Client: The target is a histidine phosphatase family protein from Beggiatoa: MQTTQIFLTRHGETQWNVERRMQGHSDSPLTTMGIAQANALANYLKGYPFSALYSSDLSRAYQTAQAIAATTSLEILTDLRLRERNLGIFQGLTTQELIEKFPQALQNYQNNSDFVVPSGESTRQFFNRCVVCMNEIARQHLGGKVLIVAHGGVLNQFFRYVLNIPLESPRKFSIFNTSLNVFSYQNENWILDSWGNLEHLRSLNALDEL

The starting design is a 69-residue minibinder: QPVITIRADSEFFRRLQRRLREAGSDEERARAAAAAARERRRDGDDSSLYILLARFFADEDELRRLLRA

Folding the sequences together gives this model.
């Protein structure tokens, strides 16, 4: 039976990552560091035999994918189901602003996977579309290696899916911008091959010395 | 954040995956992940993923207790 390998990464650092503002479906530009992260990842992946490159259509992910497309000659296939969670009325706000403005909605967001953020989506809706998307992509590319550029929430939901972590369990770790994570799909089942690879950022540090 | 690598022991991973799916509580999930971490340590393998996983289900005091067993 053929296997699909999925290489899943988070977009480069954005201005709102630095400011600790919720982004969701709103965008902010990649920082200078975010661009450097994207280029370092692209150089690290140079020569990998990817059969496809997918990206969220949100500009922070798409711009990160463009750096990789430039070194691999792959076309970028966008899929809206790879977008970050729609955070509705929370978008653009810091945690402190959320505490002041929407304390009850924030508590529900944190503690209820079925709570729909006004103008947004629930954690369960987000989880379900991420899983459907990942399964469909994997089935379309049996025997191949596929690169996917998405968002921290997408990586979190898919990690939980593969490891059978309930949606209600609290998140305990951060997902670094451009971390490279590998999953294998075979016979309708997933395994995690590797998680949290940051090797390409060591090369970025070496460039800073020049 | 450290690099966490799961290397191919597909049978070991699938056994843990099944135990997590079948568990009825976070307490059971914490025990399963901690037991996996202890098994990896006894075998001289990297246990970092399983410790990370156990942190989804247990606070630090409970995790410390489970990893000593």
């Amino acid at each position: 039976m053929q296997t699909t390998q999925i290489f899943l990464t988070r977009h480069g650092e954005t201005q709102w990552n630095v400011e600790r503002r919720m982004q969701g479906h709103s965008d902010s530009p990649l920082t200078t560091m975010g661009i450097a992260q994207a280029n370092a990842l692209a150089n690290y992946l140079k020569g990998y035999p990817f059969s496809a490159l997918y990206s969220s259509d949100l500009s922070r992910a798409y711009q990160t994918a463009q750096a990789i497309a430039a070194t691999t000659s792959l076309e970028i296939l966008t899929d809206l189901r790879l977008r970050e969670r729609n955070l509705g009325i929370f978008q653009g706000l810091t945690t402190q602003e959320l505490i002041e403005k929407f304390p009850q909605a924030l508590q529900n967001y944190q503690n209820n996977s079925d709570f729909v953020v006004p103008s947004g989506e629930s954690t369960r809706q987000f989880f379900n579309r991420c899983v459907v998307c990942m399964n469909e992509i994997a089935r379309q590319h049996l025997g191949g290696k596929v690169l996917i550029v998405a968002h921290g929430g997408v990586l979190n939901q898919f990690f939980r899916y593969v490891l059978n972590i309930p949606l209600e369990s609290p998140r305990k770790f951060s997902i670094f911008n451009t971390s490279l994570n590998v999953f294998s799909y075979q016979n309708e089942n997933w395994i995690l091959d590797s998680w949290g690879n940051l090797e390409h950022l060591r090369s970025l540090n070496a460039l800073d010395e020049l | 954040q450290p690099v966490i690598t799961i290397r191919a022991d597909s049978e070991f991973f699938r056994r843990l995956q099944r135990r997590l799916r079948e568990a009825g509580s976070d307490e059971e999930r914490a025990r399963a992940a901690a037991a996996a971490a202890r098994e990896r340590r006894r075998d001289g393998d990297d246990s970092s993923l399983y410790i990370l996983l156990a942190r989804f289900f247990a606070d630090e005091d409970e995790l410390r207790r489970l990893l000593r067993a």

How does it sit?

Consultant: Every structure and binding effect here is computed, not measured. The binder's third helix lays L49, L52, L53, F56 and F57 across a largely hydrophobic patch that includes target F159, I165, P166, F173 and L192. From the first helix, F13 rests against target V162, L163, I191 and L192, while Q17 hydrogen-bonds to the target backbone at V162 and W190. In the second helix, R29 reaches target P166.

Client: What does V3Y+D26E do? Binder V3, in the N-terminal loop, only grazes target G196 and L198, and D26, in the second helix, grazes target S169.

Consultant: Predicted binding is much weaker, and no reliable pose emerges. Such faint original contacts don't explain the loss. The starting sequence remains the working design.

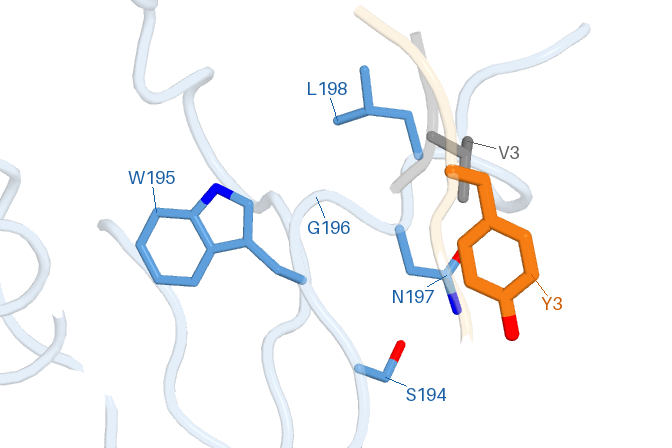
V3Y near target G196 and L198, with the old side chain gray, the new one orange and target residues blue. In every panel, a dashed line is a polar contact in that particular model; a bond that most other predictions lack is treated as absent in the text.

Client: And L49F? That third-helix leucine lies against target F159 and L192.

Consultant: The predicted effect is large and positive, so this becomes the working design. F49 contacts target F159, and the pose shifts. Binder P2 and I4 now meet target F173, and P2 forms a backbone hydrogen bond with target S174, although the first helix gives up some contacts. Pairing two aromatic rings may seat the binder so that its loop engages better.

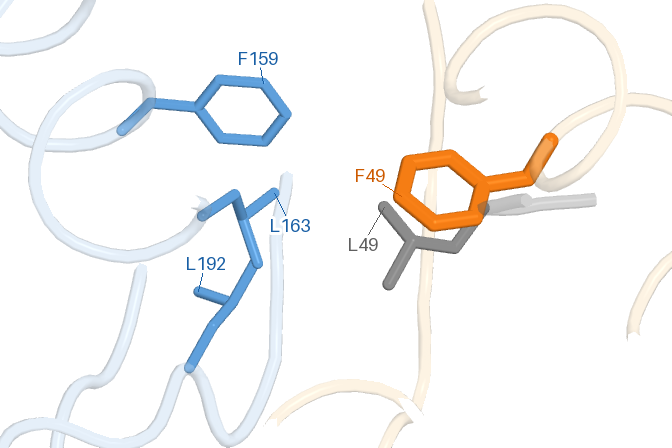
L49F beside target F159, L163 and L192.

Client: What about I6V+Q17E? Loop residue I6 touches target W195 and bonds to its backbone. Binder Q17 now lies against target L163, I191 and L192, bonding to the L192 backbone.

Consultant: This variant has far weaker predicted binding and cannot be placed with confidence. Glutamate lacks the amide that lets glutamine donate a hydrogen bond to a backbone carbonyl, which may matter, but neither edit is isolated.

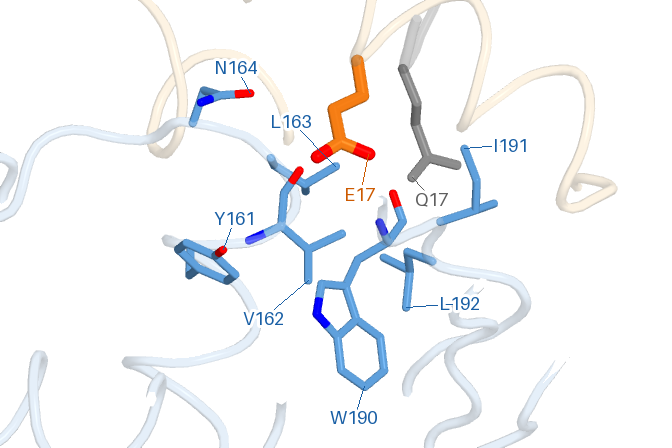
Q17E, laid onto the earlier design's pose, near target L163, I191 and L192.

Client: Suppose those two residues, with the same contacts, change by I6M+Q17V?

Consultant: The predicted effect is strongly negative. M6 touches target L192 and makes its backbone bond with S194 instead of W195. V17 only brushes target V162 and L163, and binder P2 and I4 lose their hold on target F173. A displaced loop and the missing glutamine bond could both contribute.

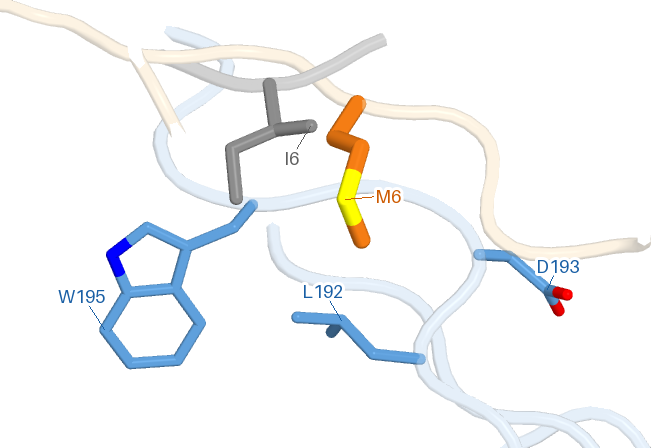
I6M with target L192, D193 and W195.

Client: How does R29H fare? In the working design, that arginine leans on target N164.

Consultant: Binding is predicted to be much weaker, with no dependable pose. Histidine is shorter and mostly uncharged, so reach or charge may be involved, though that contact alone hardly explains so large a drop.

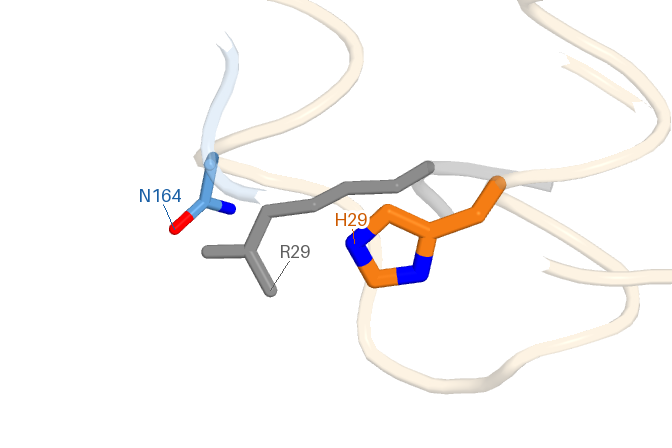
R29H next to target N164.

Client: What happens with I4F+L53F+F57L? Binder I4 touches target F173 and W195. In the third helix, L53 touches target I165, and F57 covers target N164, I165 and P166.

Consultant: There is a large negative predicted effect. The binder adopts a different pose, where F4 makes a backbone bond with target W195, F53 meets target L163 and I165, and L57 finds no lasting contact. Losing the ring at 57 is a plausible cause, but the edits can't be separated.

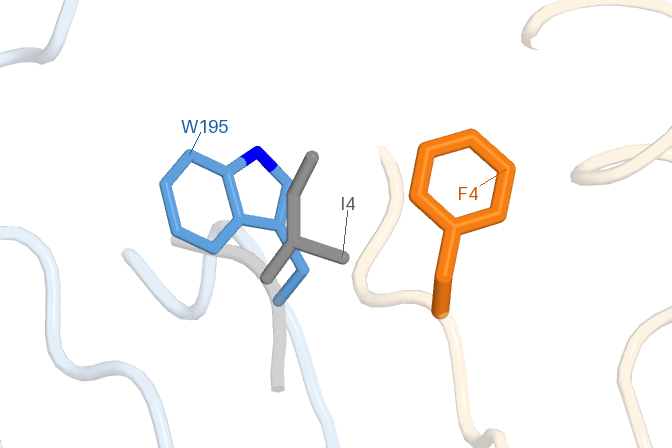
I4F near target W195, with the old binder laid onto the new pose.

Client: And I6F+L52F+R55G? Binder I6 has its contact and backbone bond with target W195. In the third helix, L52 rests on target K172, which R55 only skims.

Consultant: Predicted binding is stronger, and all three edits join L49F in the working design. F6 keeps the backbone bond. F52 nestles against target F159, R171 and F173, with a backbone hydrogen bond to R171, while G55 hardly reaches R171. Binder I4 loses its contact with target F173. The broader packing of F52 looks helpful, though the gain belongs to the edits together.

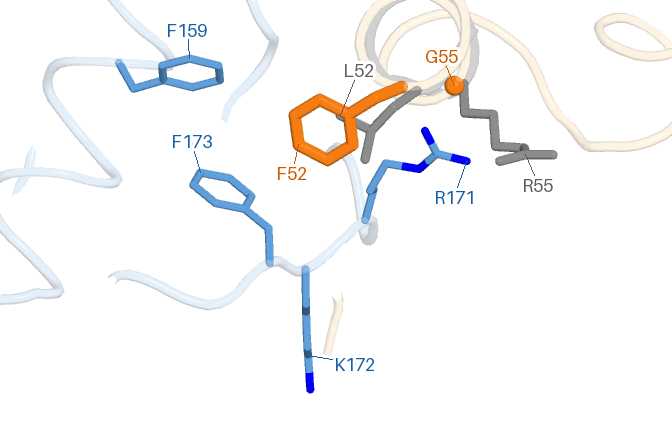
L52F and R55G among target F159, R171, K172 and F173.

Client: What about F57I alone? The ring still covers target N164, I165 and P166.

Consultant: That edit makes predicted binding far weaker and leaves no trustworthy pose. Isoleucine is hydrophobic too, so this target loop seems to need the breadth or reach of a flat ring. That would also fit the earlier variant containing leucine here.

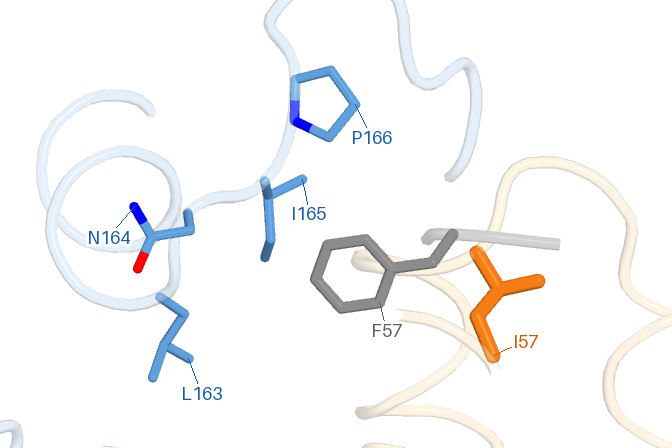
F57I, laid onto the earlier design's pose, by target N164, I165 and P166.

Client: And I4V, where the loop isoleucine now touches target W195?

Consultant: Predicted binding is essentially unchanged, so the working design keeps I4. V4 meets target F173 instead, and binder Q17 loses its contact with target I191. The smaller branched side chain appears to trade one aromatic neighbor for another.

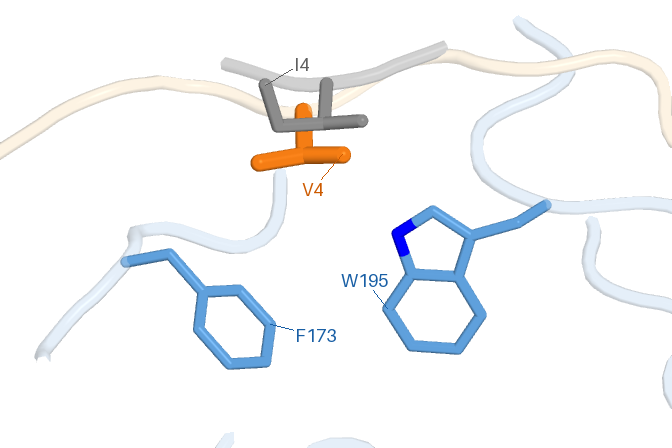
I4V with target F173 and W195.

Client: What if I4A replaces that same isoleucine against target W195?

Consultant: Here the predicted effect is negative. A4 only grazes target W195 and G196. Binder L20 gains a backbone hydrogen bond to target N164, while binder R29 loses its contact there. A methyl group probably offers too little surface to support the loop.

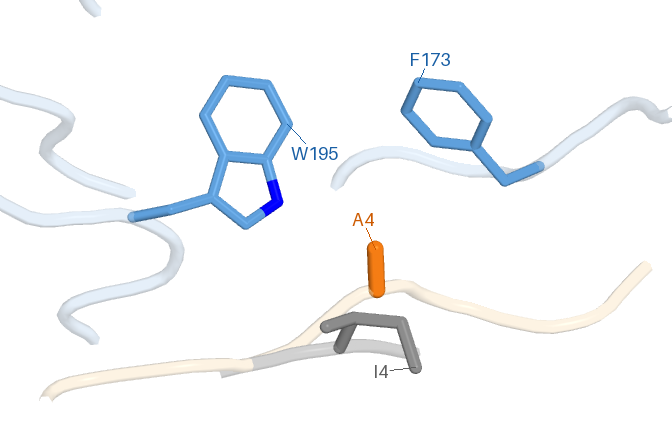
I4A with target F173 and W195.

Client: How about R21E+F52R+F57V? First-helix R21 skims target N164, N189 and W190. Binder F52 sits against target F159, R171 and F173, and F57 against target N164 through P166.

Consultant: Much weaker binding is predicted, and the binder's placement is uncertain. Two interface rings disappear, and the new arginine could be repelled by target R171 and K172. Either might hurt, and a cost from R21E can't be excluded.

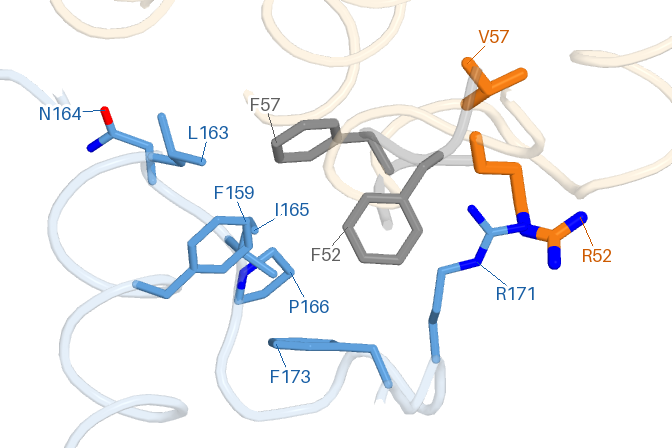
F52R and F57V, laid onto the earlier design's pose, near target F159, I165, P166, R171 and F173.

Client: And Q17F+F52Y? Binder Q17 touches target L163, I191 and L192 and bonds to the L192 backbone, while F52 has the contacts just described.

Consultant: The predicted effect is heavily negative, without a convincing pose. Phenylalanine cannot make glutamine's side-chain hydrogen bond, and tyrosine may push a hydroxyl into a hydrophobic spot. Which matters more is unresolved.

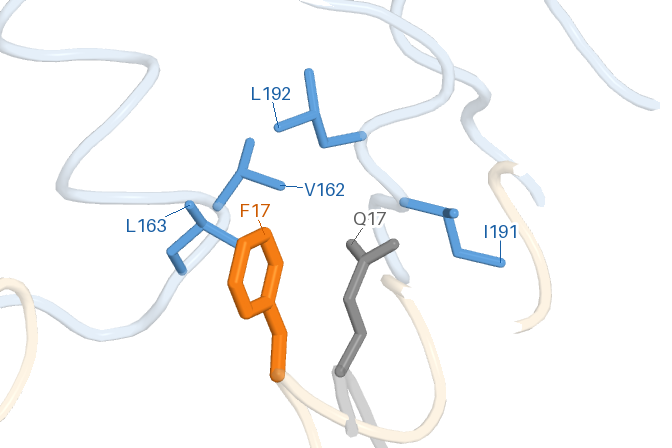
Q17F, laid onto the earlier design's pose, beside target V162, L163, I191 and L192.

Client: What does P2S+F13M+L20G do? Binder P2 touches target F173 and bonds to the S174 backbone. In the first helix, F13 touches target L192, and L20 brushes target L163 and N164.

Consultant: Predicted binding ends up far weaker, and no pose is reliable enough to read contacts from. Serine could loosen the loop that proline stiffens, and glycine could destabilize the helix, but this variant singles out no edit.

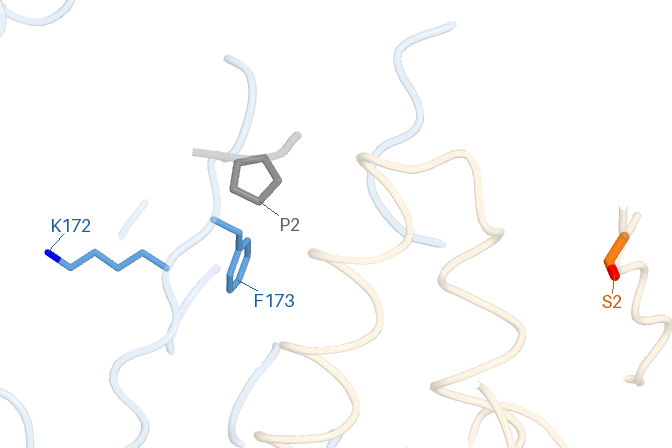
P2S, laid onto the earlier design's pose, near target K172 and F173.

Client: And F56K? That third-helix ring contacts target F159, I165, R171 and F173, and the residue makes a backbone hydrogen bond to target S169.

Consultant: The edit has a large negative predicted effect. K56 retains only the contact with target I165. Farther away, binder P2 loses its bond to target S174, and I4 leaves target W195. A flexible, charged lysine is likely a poor substitute for a ring in this hydrophobic patch.

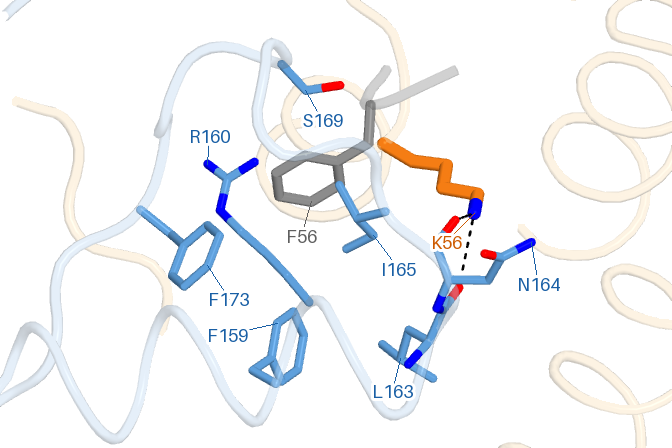
F56K amid target F159, I165, S169 and F173.

Client: What about Q1E+F13M? Binder Q1, at the loop's tip, touches target F173, and F13 touches target L192.

Consultant: Stronger binding is predicted, and the working design takes both edits. E1 meets target K172 as well as F173, and M13 keeps the L192 contact. Binder Q17 gains hydrogen bonds to the target backbone at V162 and W190, and L20 settles against target L163, while R29 leaves target N164. Glutamate may be attracted to the lysine, and flexible methionine may let the helix fit more closely, but their shares are unknown.

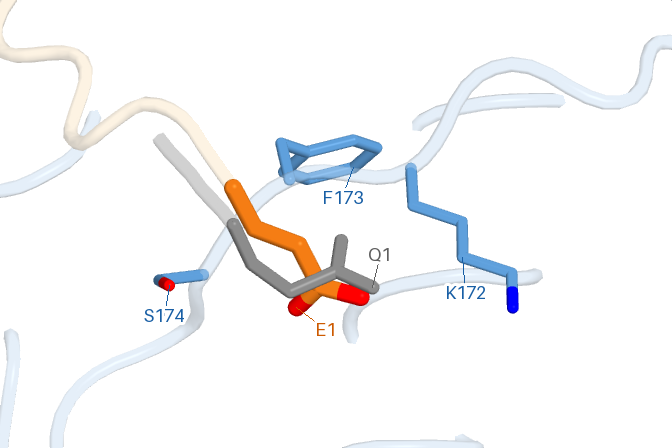
Q1E beside target K172, F173 and S174.

Client: And I4Q? The isoleucine still rests on target W195.

Consultant: The predicted effect is about neutral, so I4 stays. Q4 makes only glancing contact with target W195 and G196, but binder T5 gains target N197 and F6 gains packing against W195. Binder L20 loses target N164. The neighboring loop residues may compensate here, which isn't seen with alanine.

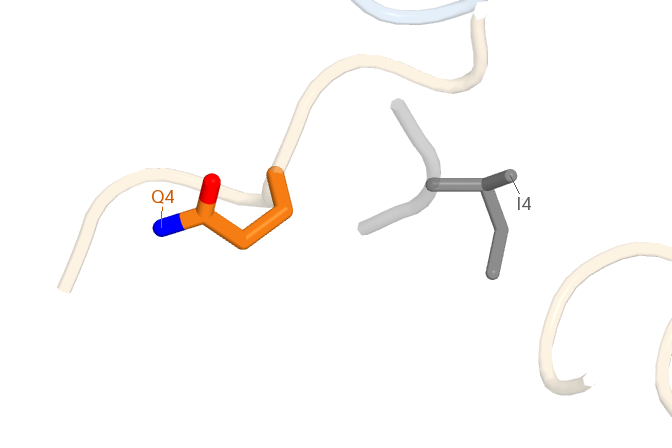
I4Q, with the old binder laid onto the new pose and no target residue close enough to be drawn.

Client: Which design comes out best overall?

Consultant: The one carrying Q1E+I6F+F13M+L49F+L52F+R55G, with a confidently modelled interface and much stronger predicted binding than the start: EPVITFRADSEFMRRLQRRLREAGSDEERARAAAAAARERRRDGDDSSFYIFLAGFFADEDELRRLLRA

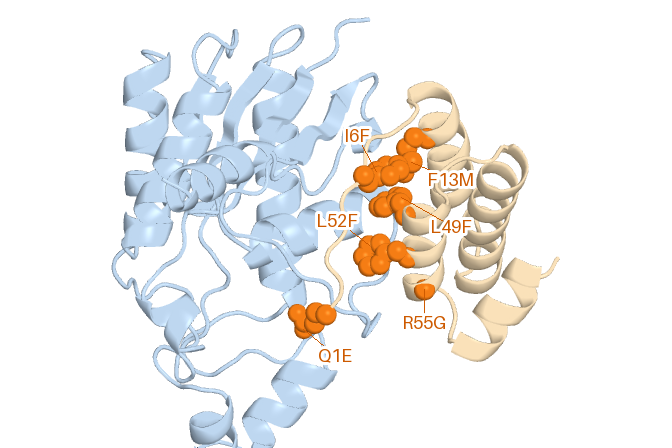
The whole final complex, with the target pale blue, the binder pale orange and side chains that differ from the start as orange spheres.

Client: So what does this target want from a binder?

Consultant: The predictions favor a helix face rich in phenylalanine. Binder F49, F52 and F56 gather around target F159, with the latter two also reaching R171 and F173, while L53 and F57 cover the region around target I165. Single edits support the rings at 49, 56 and 57. The evidence for F52 comes only from combined edits.

They also favor an N-terminal loop whose backbone pairs with the target's: binder P2 with S174, F6 with W195, and A8 with D193. Position 4 accepts isoleucine, valine or glutamine, and an acidic residue at position 1 may suit target K172. In the first helix, the favored design has a hydrophobic residue at 13 against target L192 and a glutamine at 17 bonding to the target backbone. Every variant replacing that glutamine has much weaker predicted binding, though each carries another edit.

The predictions argue against lysine at 56, smaller aliphatic side chains at 57, alanine at 4 and, for reasons the contacts leave unclear, histidine at 29.